Designing a minibinder against a Paenibacillus LexA family protein

The target is a LexA family protein from Paenibacillus.

Target sequence: MENDVKIIFAKNILRLRNSRGLTQLQLGEELGLGKTTISQWESAKKLPNAGSIEKIAMYFNVPKSTLFEENSTENIVSYGRQINLPIVEKMSWENGVFTLEKINGYEPTPEGWLQGKECFYFRVPNQAMSNARIHEGDLVLIQIKEEINEGDIAAILVDGEIILTRLYKDGETVILQSENPTFPPKVKKYSEIKVVGKLKKLIVNF

Starting binder sequence: DELAREFGQREVPPEIRRRFFGSPRPYVALAREDGRLYIYRRSPEGRIVIRLPAEDRPELAAALRAQ

This is the structural model for those sequences.
């Protein structure tokens, strides 16, 4: 019973911390506590005292009871504080800087979806990725990052435009592979493209 | 911080960063270039810089001008 409560709290606090992209040290700083205190909670070695429970609940804007309920914070992360992210139509890369050249509005997004990363929305312009269930008019959440894993759908800047594709590198050559047979793969030099990031979420409008 | 020194920008106040960008991390800075106000952001990994016009977000632009 007591160990189960410590494990439940550990899972909940870890999930909440990760939703903000914070290290244990950074969360400690936000709560006015040391890193060791956070580490002890996340390793299920200790429970917070009443004062710390209040601080945690206020910081994350959650009811205190949810900290001790199994799986309760998973839903809260999805519906917590929202931030407005740009819907980017045009982007450029120059001198180490991405410039959002044209923004077609902003989309309210749960902060927890970002996990502290840089993200933006892109509206899908065609059916090139339709076999991956991504269709023209859909809104995709892109996490900006320099490297992507095999199997990820990437956002790539090529010929002045953002495209969604699977990326395969063979030496100095890259293959931009669609998920639609009517869109043939494109072969480019790696120097002709810039990886923007990876697809994180798809927002489907019916 | 380094982004502000690198681009000759000033830091966005923590309250404004928190209000419009959530957590104030990564670093956010302002620069005026060719008569336009731009917002610069650095990714948490610190390797990627993103620039966007501040005027494309009127509420943000107003909050920055009130500073």
């Amino acid at each position: 019973m007591e160990n189960d409560v410590k494990i439940i709290f550990a899972k909940n606090i870890l999930r909440l911390r990760n939703s903000r992209g914070l290290t244990q040290l950074q969360l400690g700083e936000e709560l006015g506590l040391g890193k060791t205190t956070i580490s002890q909670w996340e390793s299920a070695k200790k429970l917070p005292n009443a004062g710390s429970i209040e601080k945690i609940a206020m910081y994350f804007n959650v009811p205190k009871s949810t900290l001790f309920e199994e799986n309760s914070t998973e839903n809260i992360v999805s519906y917590g504080r929202q931030i407005n992210l740009p819907i980017v139509e045009k982007m450029s890369w120059e001198n180490g800087v991405f410039t959002l050249e044209k923004i077609n509005g902003y989309e309210p997004t749960p902060e927890g979806w970002l996990q502290g990363k840089e993200c933006f929305y892109f509206r899908v312009p065609n059916q090139a990725m339709s076999n991956a269930r991504i269709h023209e008019g859909d809104l995709v959440l892109i996490q900006i990052k320099e490297e992507i894993n095999e199997g990820d759908i990437a956002a790539i800047l090529v010929d002045g435009e953002i495209i969604l594709t699977r990326l395969y590198k063979d030496g100095e050559t890259v293959i931009l592979q669609s998920e639609n047979p009517t869109f043939p793969p494109k072969v480019k030099k790696y120097s002709e493209i810039k990886v923007v990031g990876k697809l994180k979420k798809l927002i489907v409008n019916f | 911080d380094e982004l502000a020194r690198e681009f000759g920008q000033r830091e966005v106040p923590p309250e404004i960063r928190r209000r419009f960008f959530g957590s104030p991390r990564p670093y956010v800075a302002l620069a005026r270039e060719d008569g336009r106000l731009y917002i610069y952001r650095r990714s948490p990994e610190g390797r990627i810089v993103i620039r966007l016009p501040a005027e494309d977000r009127p509420e943000l632009a107003a909050a920055l001008r009130a500073q």

All structures and outcomes here are computed rather than measured, with each effect inferred by comparing how well the predicted interfaces fare.

What happens when the binder takes Arg51Met in its third strand and Asp56Leu in a nearby loop? The starting design, which is the current lead, has no reliable placement on the target, so neither old residue has known partners. Predicted binding is weaker. Two charges give way to hydrophobic side chains, but the binder remains unplaced and no contacts explain the loss.

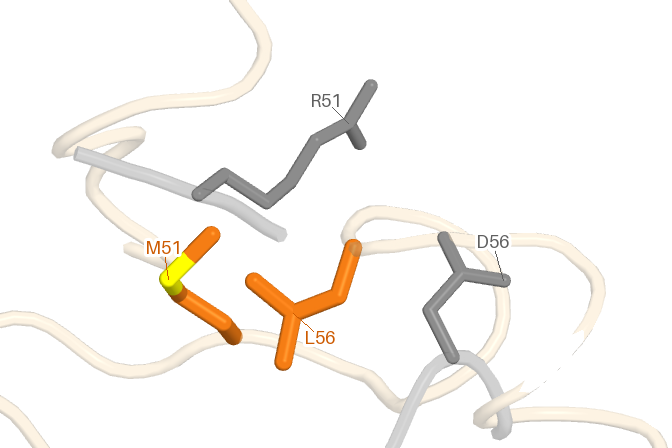
Arg51Met and Asp56Leu in an overlay of the two designs, with no target residue near enough to draw; close-ups show old side chains in gray, new ones in orange and target residues in blue. Only one of the repeated predictions is pictured each time, with dashes for its possible hydrogen bonds; the text goes by what most predictions agree on, which may be fewer bonds.

How does the binder respond to Ser23Leu, Arg25Tyr and Arg47Tyr, all in loops? Again, the old residues have no established contacts. The trio is disfavored by the calculation, and the binder's position stays uncertain. Losing two positive charges could matter, but the three effects cannot be separated.

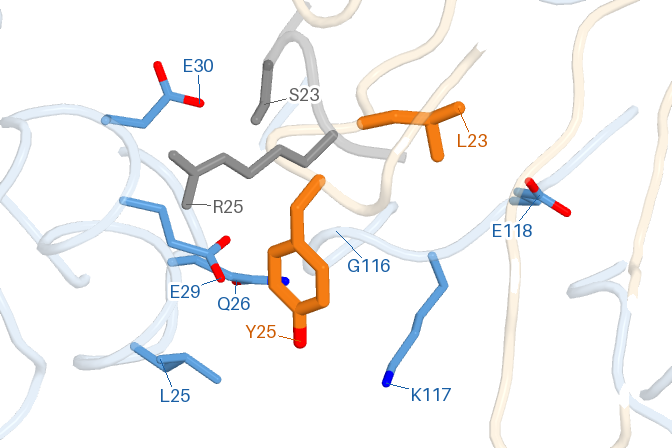
Arg25Tyr and Ser23Leu, with target residues including Gln26, Glu29, Glu30 and Gly116.

What about Arg51Tyr with Leu52Ile, neighbors in the third strand whose partners are unknown? The result is a predicted loss. Tyrosine and isoleucine generally suit strands, yet the model still cannot say where this binder sits.

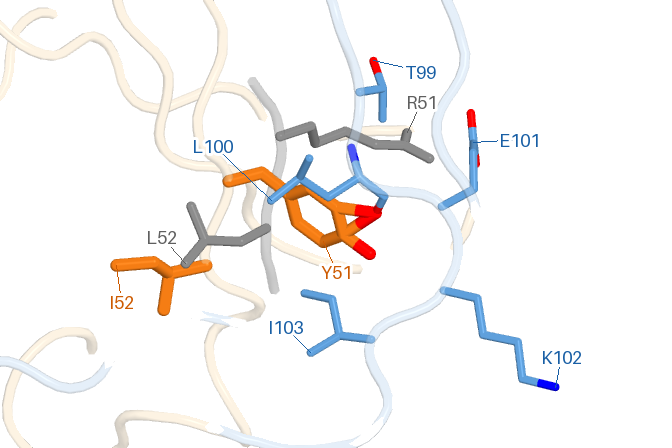
Arg51Tyr and Leu52Ile in an overlay, with target residues Thr99 through Ile103.

What does Gly22His do at a loop position with no side chain and no assigned partner? Predicted affinity is about unchanged. His22 does find a place against the target's Ile83, Leu114, Gly116, Lys117 and Glu118, with a hydrogen bond to the backbone of Lys117. Those contacts bring no net advantage, so the substitution is not kept.

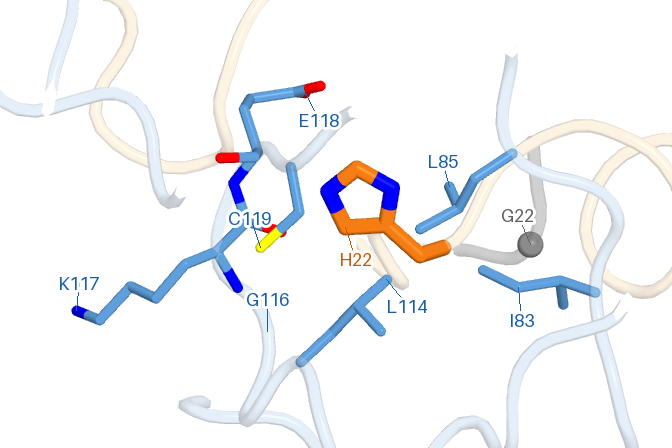
Gly22His, with target residues including Ile83, Leu114, Gly116, Lys117 and Glu118.

How do Gly22Lys and Ser43Leu fare together? Both are in loops, and neither has defined contacts in the current lead. Predicted affinity falls. The variant has no dependable binding position either, leaving the cause open.

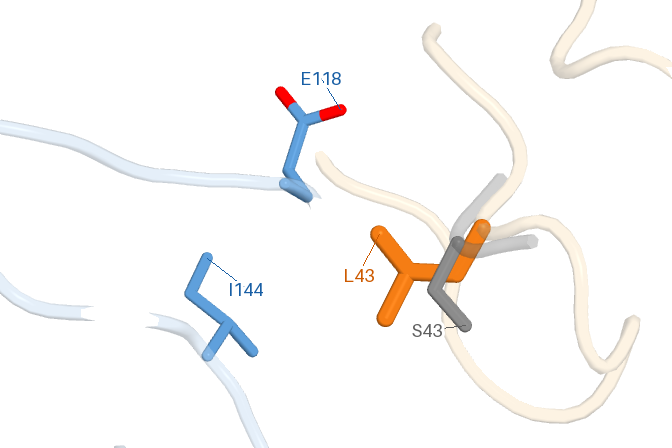
Ser43Leu, with the target's Glu118 and Ile144.

What follows from Phe21Met and Gly22Asn in a loop, plus Leu52Thr in the third strand? None of the old residues can be tied to the target. The calculation disfavors the combination. It removes an aromatic ring and adds polarity, but without a credible complex neither change can be blamed.

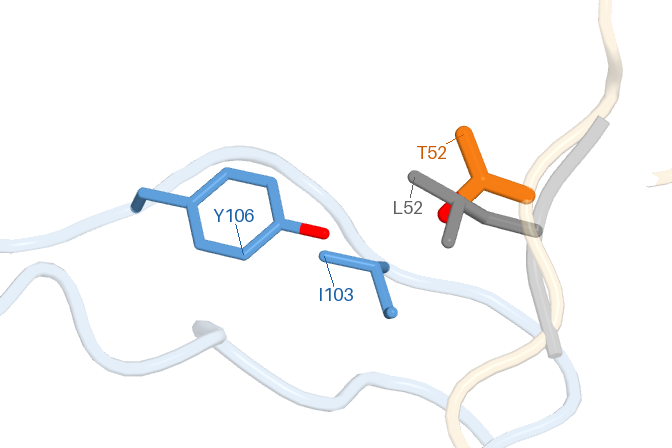
Leu52Thr in an overlay, with the target's Ile103 and Tyr106.

What does Gly22Lys do alone, replacing the same unplaced glycine? Predicted binding stays about level, and the binder still has no settled position. This tentatively points to Ser43Leu, or to the pairing, as the source of the earlier loss. The starting design remains the current lead.

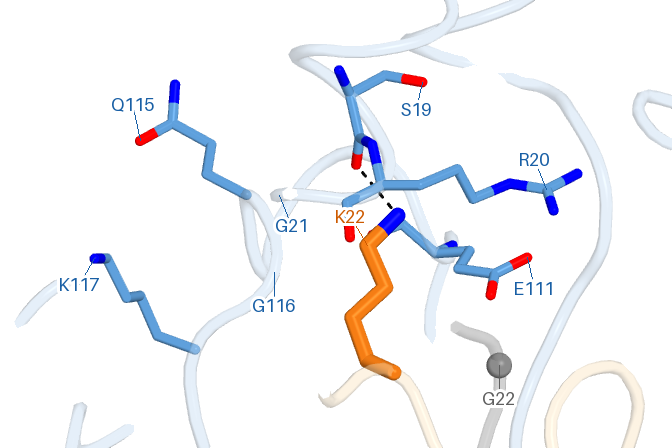
Gly22Lys in an overlay, with target residues including Arg20, Glu111, Gly116 and Lys117.

And what of Arg51Tyr by itself, where the strand's arginine has no known partner? Predicted binding weakens. No trustworthy contacts show why, but this trial does isolate a preference for arginine over tyrosine in the starting design.

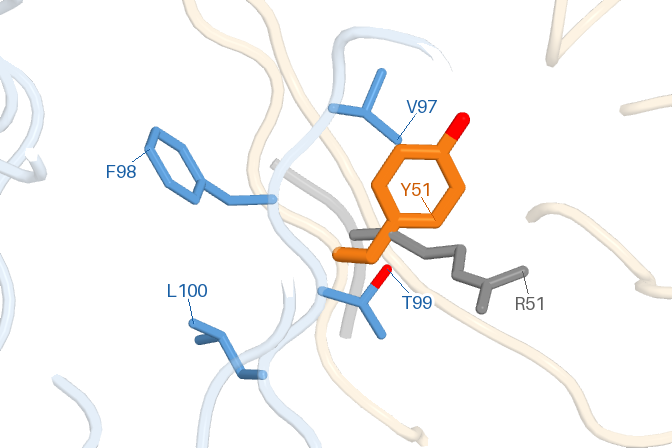
Arg51Tyr, with target residues Val97 through Leu100.

How does the binder take Gly22Arg and Asp56Gly, at two loop positions without assigned contacts? The pair gives a predicted loss. Although it makes the binder more positive, the placement remains unresolved and offers no explanation.

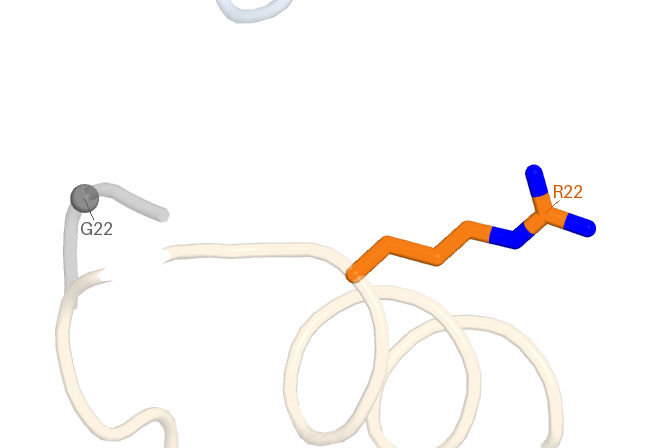
Gly22Arg in an overlay, with no target residue near enough to draw.

What comes of Leu52Met in the third strand and Asp56Trp in the loop beyond it? Neither old residue has a known partner. This is a predicted gain, and the variant becomes the current lead. The binder now has a well-defined position, with Met52 resting on the target's Leu100. Trp56 lies along the target's Leu100, Glu101, Lys102 and Ile103, while its backbone hydrogen-bonds to the target's Tyr106. A flexible hydrophobic chain and a broad aromatic ring plausibly cover this strand well, though the trial cannot divide the credit between them.

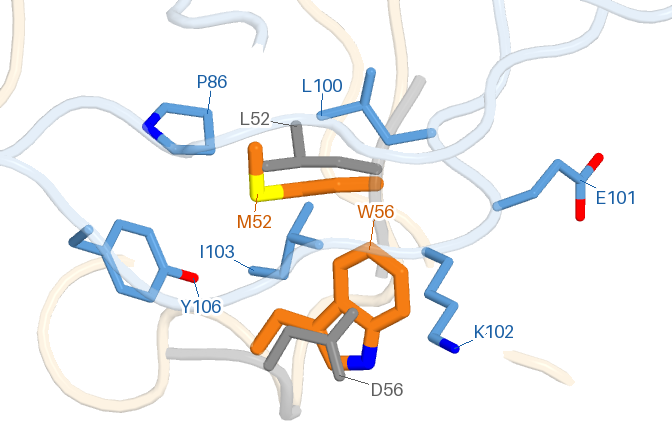
Asp56Trp and Leu52Met, with the target's Pro86, Leu100 through Ile103, and Tyr106.

What is the effect of Arg41Val with Arg47Asn? In the current lead, Arg41 on the second strand forms a salt bridge with the target's Glu118, and Arg47 in a loop grazes the target's Glu146. Predicted affinity falls sharply, and the binder loses its defined position. Both substitutions remove positive charge beside acidic target residues. The lost salt bridge is a likely contributor, although Arg41Val is not tested alone.

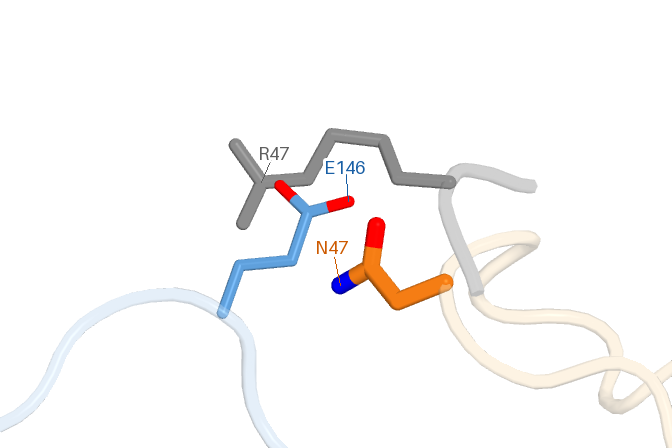
Arg47Asn in an overlay, with the target's Glu146.

What happens with Arg19Leu and Gly22Gln? Arg19, in the second helix, makes slight contact with the target's Ile83, and Gly22 shares a backbone hydrogen bond with the target's Gly116. Predicted binding is much weaker, with no reliable placement left. Glutamine might disturb the loop shape behind that bond. However, histidine and lysine are each tolerated here in the starting design, so glycine is not clearly required, and Arg19Leu may be responsible.

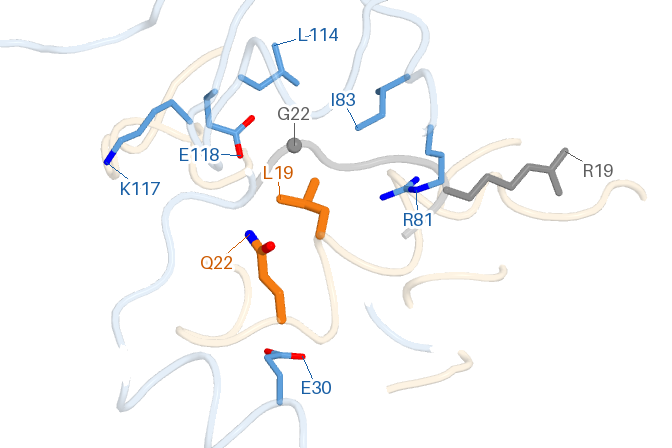
Gly22Gln and Arg19Leu in an overlay, with target residues including Arg81, Ile83, Leu114 and Lys117.

How do Arg17Asn, Arg18Ala and Met52Val fare? In the second helix, Arg17 makes a salt bridge with the target's Glu30, and Arg18 brushes the target's Tyr59 and Arg81. Met52 sits against the target's Leu100. The outcome is a large predicted loss, and the model can no longer place the binder. Losing the charge pair and shortening the side chain at 52 are both plausible causes.

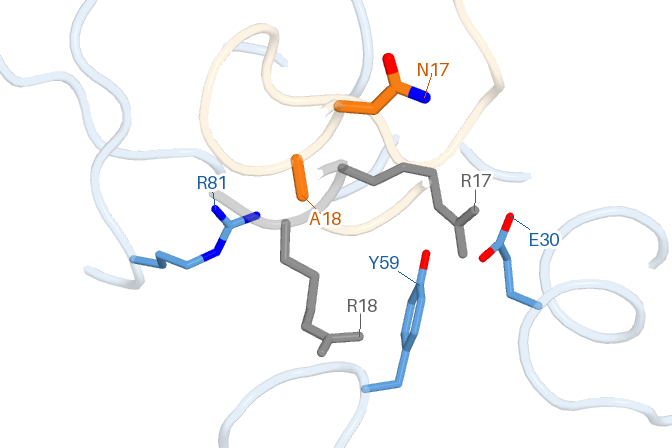
Arg18Ala and Arg17Asn in an overlay, with the target's Glu30, Tyr59 and Arg81.

What does Arg57Gln do in the loop where the arginine leans on the target's Tyr106? It is favored by the calculation and joins the current lead. Gln57 only skims the target's Asn84 and Tyr106, while the binder's Ser23 gains contact with the target's Gly116. The local contacts do not explain the gain. A smaller, neutral side chain may let the binder settle better elsewhere.

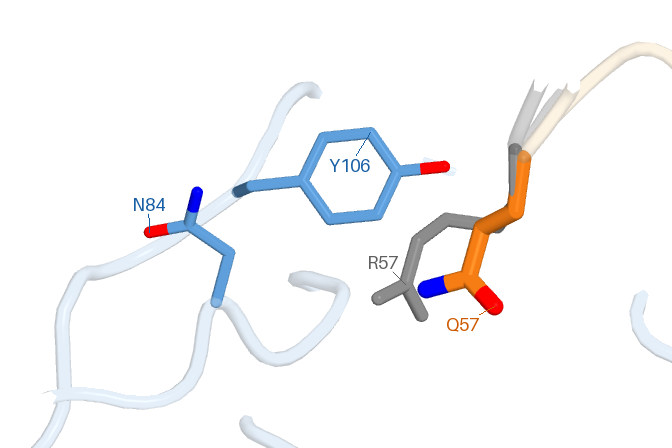
Arg57Gln, with the target's Asn84 and Tyr106.

What if Met52Ile is made alone, replacing the methionine that meets the target's Leu100? Predicted affinity drops steeply, and the binder's position becomes uncertain. Both residues are hydrophobic, so shape probably matters. Isoleucine branches next to the backbone and lacks methionine's flexible reach. Valine and threonine share that branching, and both appear at this position in disfavored combinations.

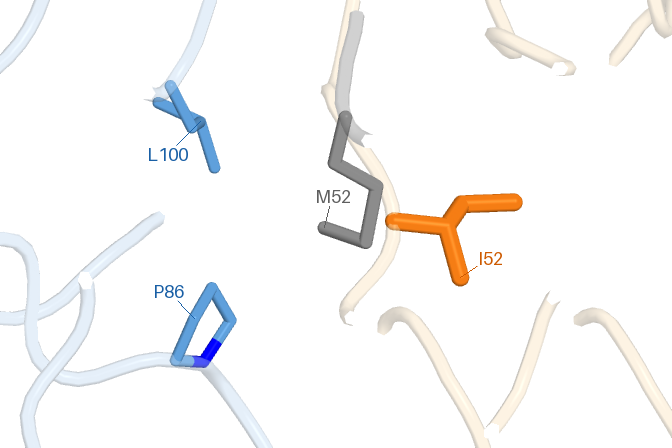
Met52Ile in an overlay, with the target's Pro86 and Leu100.

How does Met52Ile behave alongside Pro44Leu? In the current lead, Pro44 in a loop lightly contacts the target's Gly116, and Met52 still meets the target's Leu100. The pair is a predicted loss, though a smaller one than Met52Ile alone. The binder docks in a shifted position, with Ile52 on the target's Leu100 and Leu44 grazing the target's Gly116 and Lys117. The binder's Phe7 gains contact with the target's Val97, and its Ser23 trades contact with the target's Gly116 for hydrogen bonds to Glu111. The binder's Arg18 and Tyr40 lose their packing against the target's Arg81 and Val97, respectively. Isoleucine can therefore reach Leu100, but apparently in a less favorable overall fit.

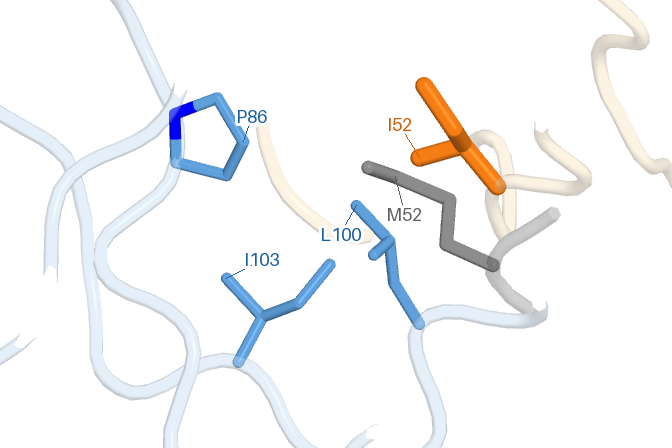
Met52Ile, with the target's Pro86, Leu100 and Ile103.

What results from Arg18Ala, Ser43Asn and Val49Ala? In the current lead, Arg18 rests against the target's Arg81 and hydrogen-bonds to it through the binder's backbone. Ser43, in a loop, just reaches the target's Glu118 and Ile144. Val49, in the third strand, contacts the target's Val97 and shares a backbone hydrogen bond with its Phe98. Predicted binding is stronger, and all three substitutions are kept.

Asn43 now nestles against the target's Lys117 and Glu118 and hydrogen-bonds to the backbones of Glu118 and Ile144, something the leucine tried earlier cannot do with its side chain. Ala18 keeps contact with the target's Arg81, without the hydrogen bond, and may relieve repulsion between the two arginines. Ala49 gives up the target's Val97 but retains the backbone bond to Phe98. The binder's Ile48 moves from the target's Ile144 and Lys145 to its Trp93, and the backbones of binder residues 47 and 48 gain hydrogen bonds to the target's Glu146. No substitution can be credited alone, but Arg18Ala's presence here suggests that its earlier failure owes more to Arg17Asn or Met52Val.

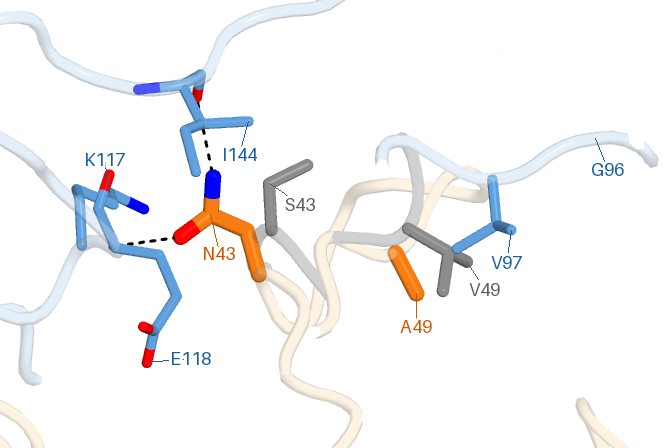
Ser43Asn and Val49Ala, with the target's Gly96, Val97, Lys117, Glu118 and Ile144.

This design is the best overall, carrying Arg18Ala, Ser43Asn, Val49Ala, Leu52Met, Asp56Trp and Arg57Gln. Its predicted binding is far stronger than the starting design's, and its interface is modelled with confidence.

Final binder sequence: DELAREFGQREVPPEIRARFFGSPRPYVALAREDGRLYIYRRNPEGRIAIRMPAEWQPELAAALRAQ

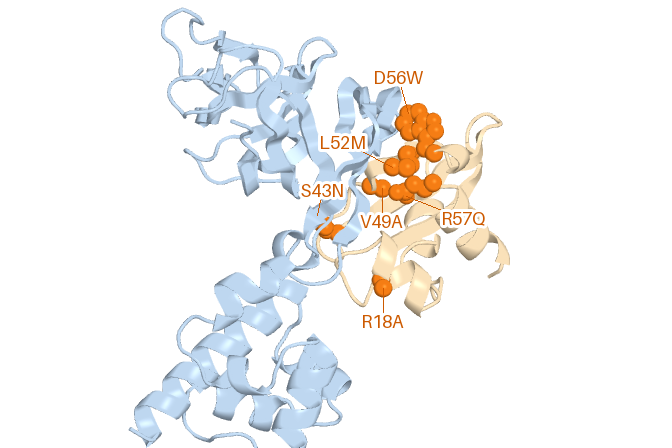
The whole final complex, with the target in pale blue, the binder in pale orange and side chains that differ from the start as orange spheres.

For this target, the predictions favor a binder strand that pairs with the backbone at Phe98 and Leu100, as the binder's Ala49 and Arg51 do. Arg51 also hydrogen-bonds to the target's Thr99. Hydrophobic side chains surround this pairing: the binder's Tyr40, Ile48 and Ile50 together cover the target's Trp93, Val97, Phe98, Leu100 and Ile144. The clearest preference is for flexible methionine at binder position 52, against the target's Pro86 and Leu100, accompanied by a large aromatic at 56 along target residues 100 to 103.

Around that core, the predictions favor complementary charges. The binder's Arg25 pairs with the target's Glu29 and Glu30, its Arg41 with Glu118, and its Glu45 with Lys117. The favored design also has a hydrogen-bonding amide at binder position 43, small residues at 18 and 49, and neutral glutamine at 57. The calculations argue against isoleucine at 52, tyrosine at 51 and, less certainly, other branched residues at 52 or removing the arginines at 17, 25, 41 and 47. Adding a side chain at 22 brings no predicted benefit in any trial.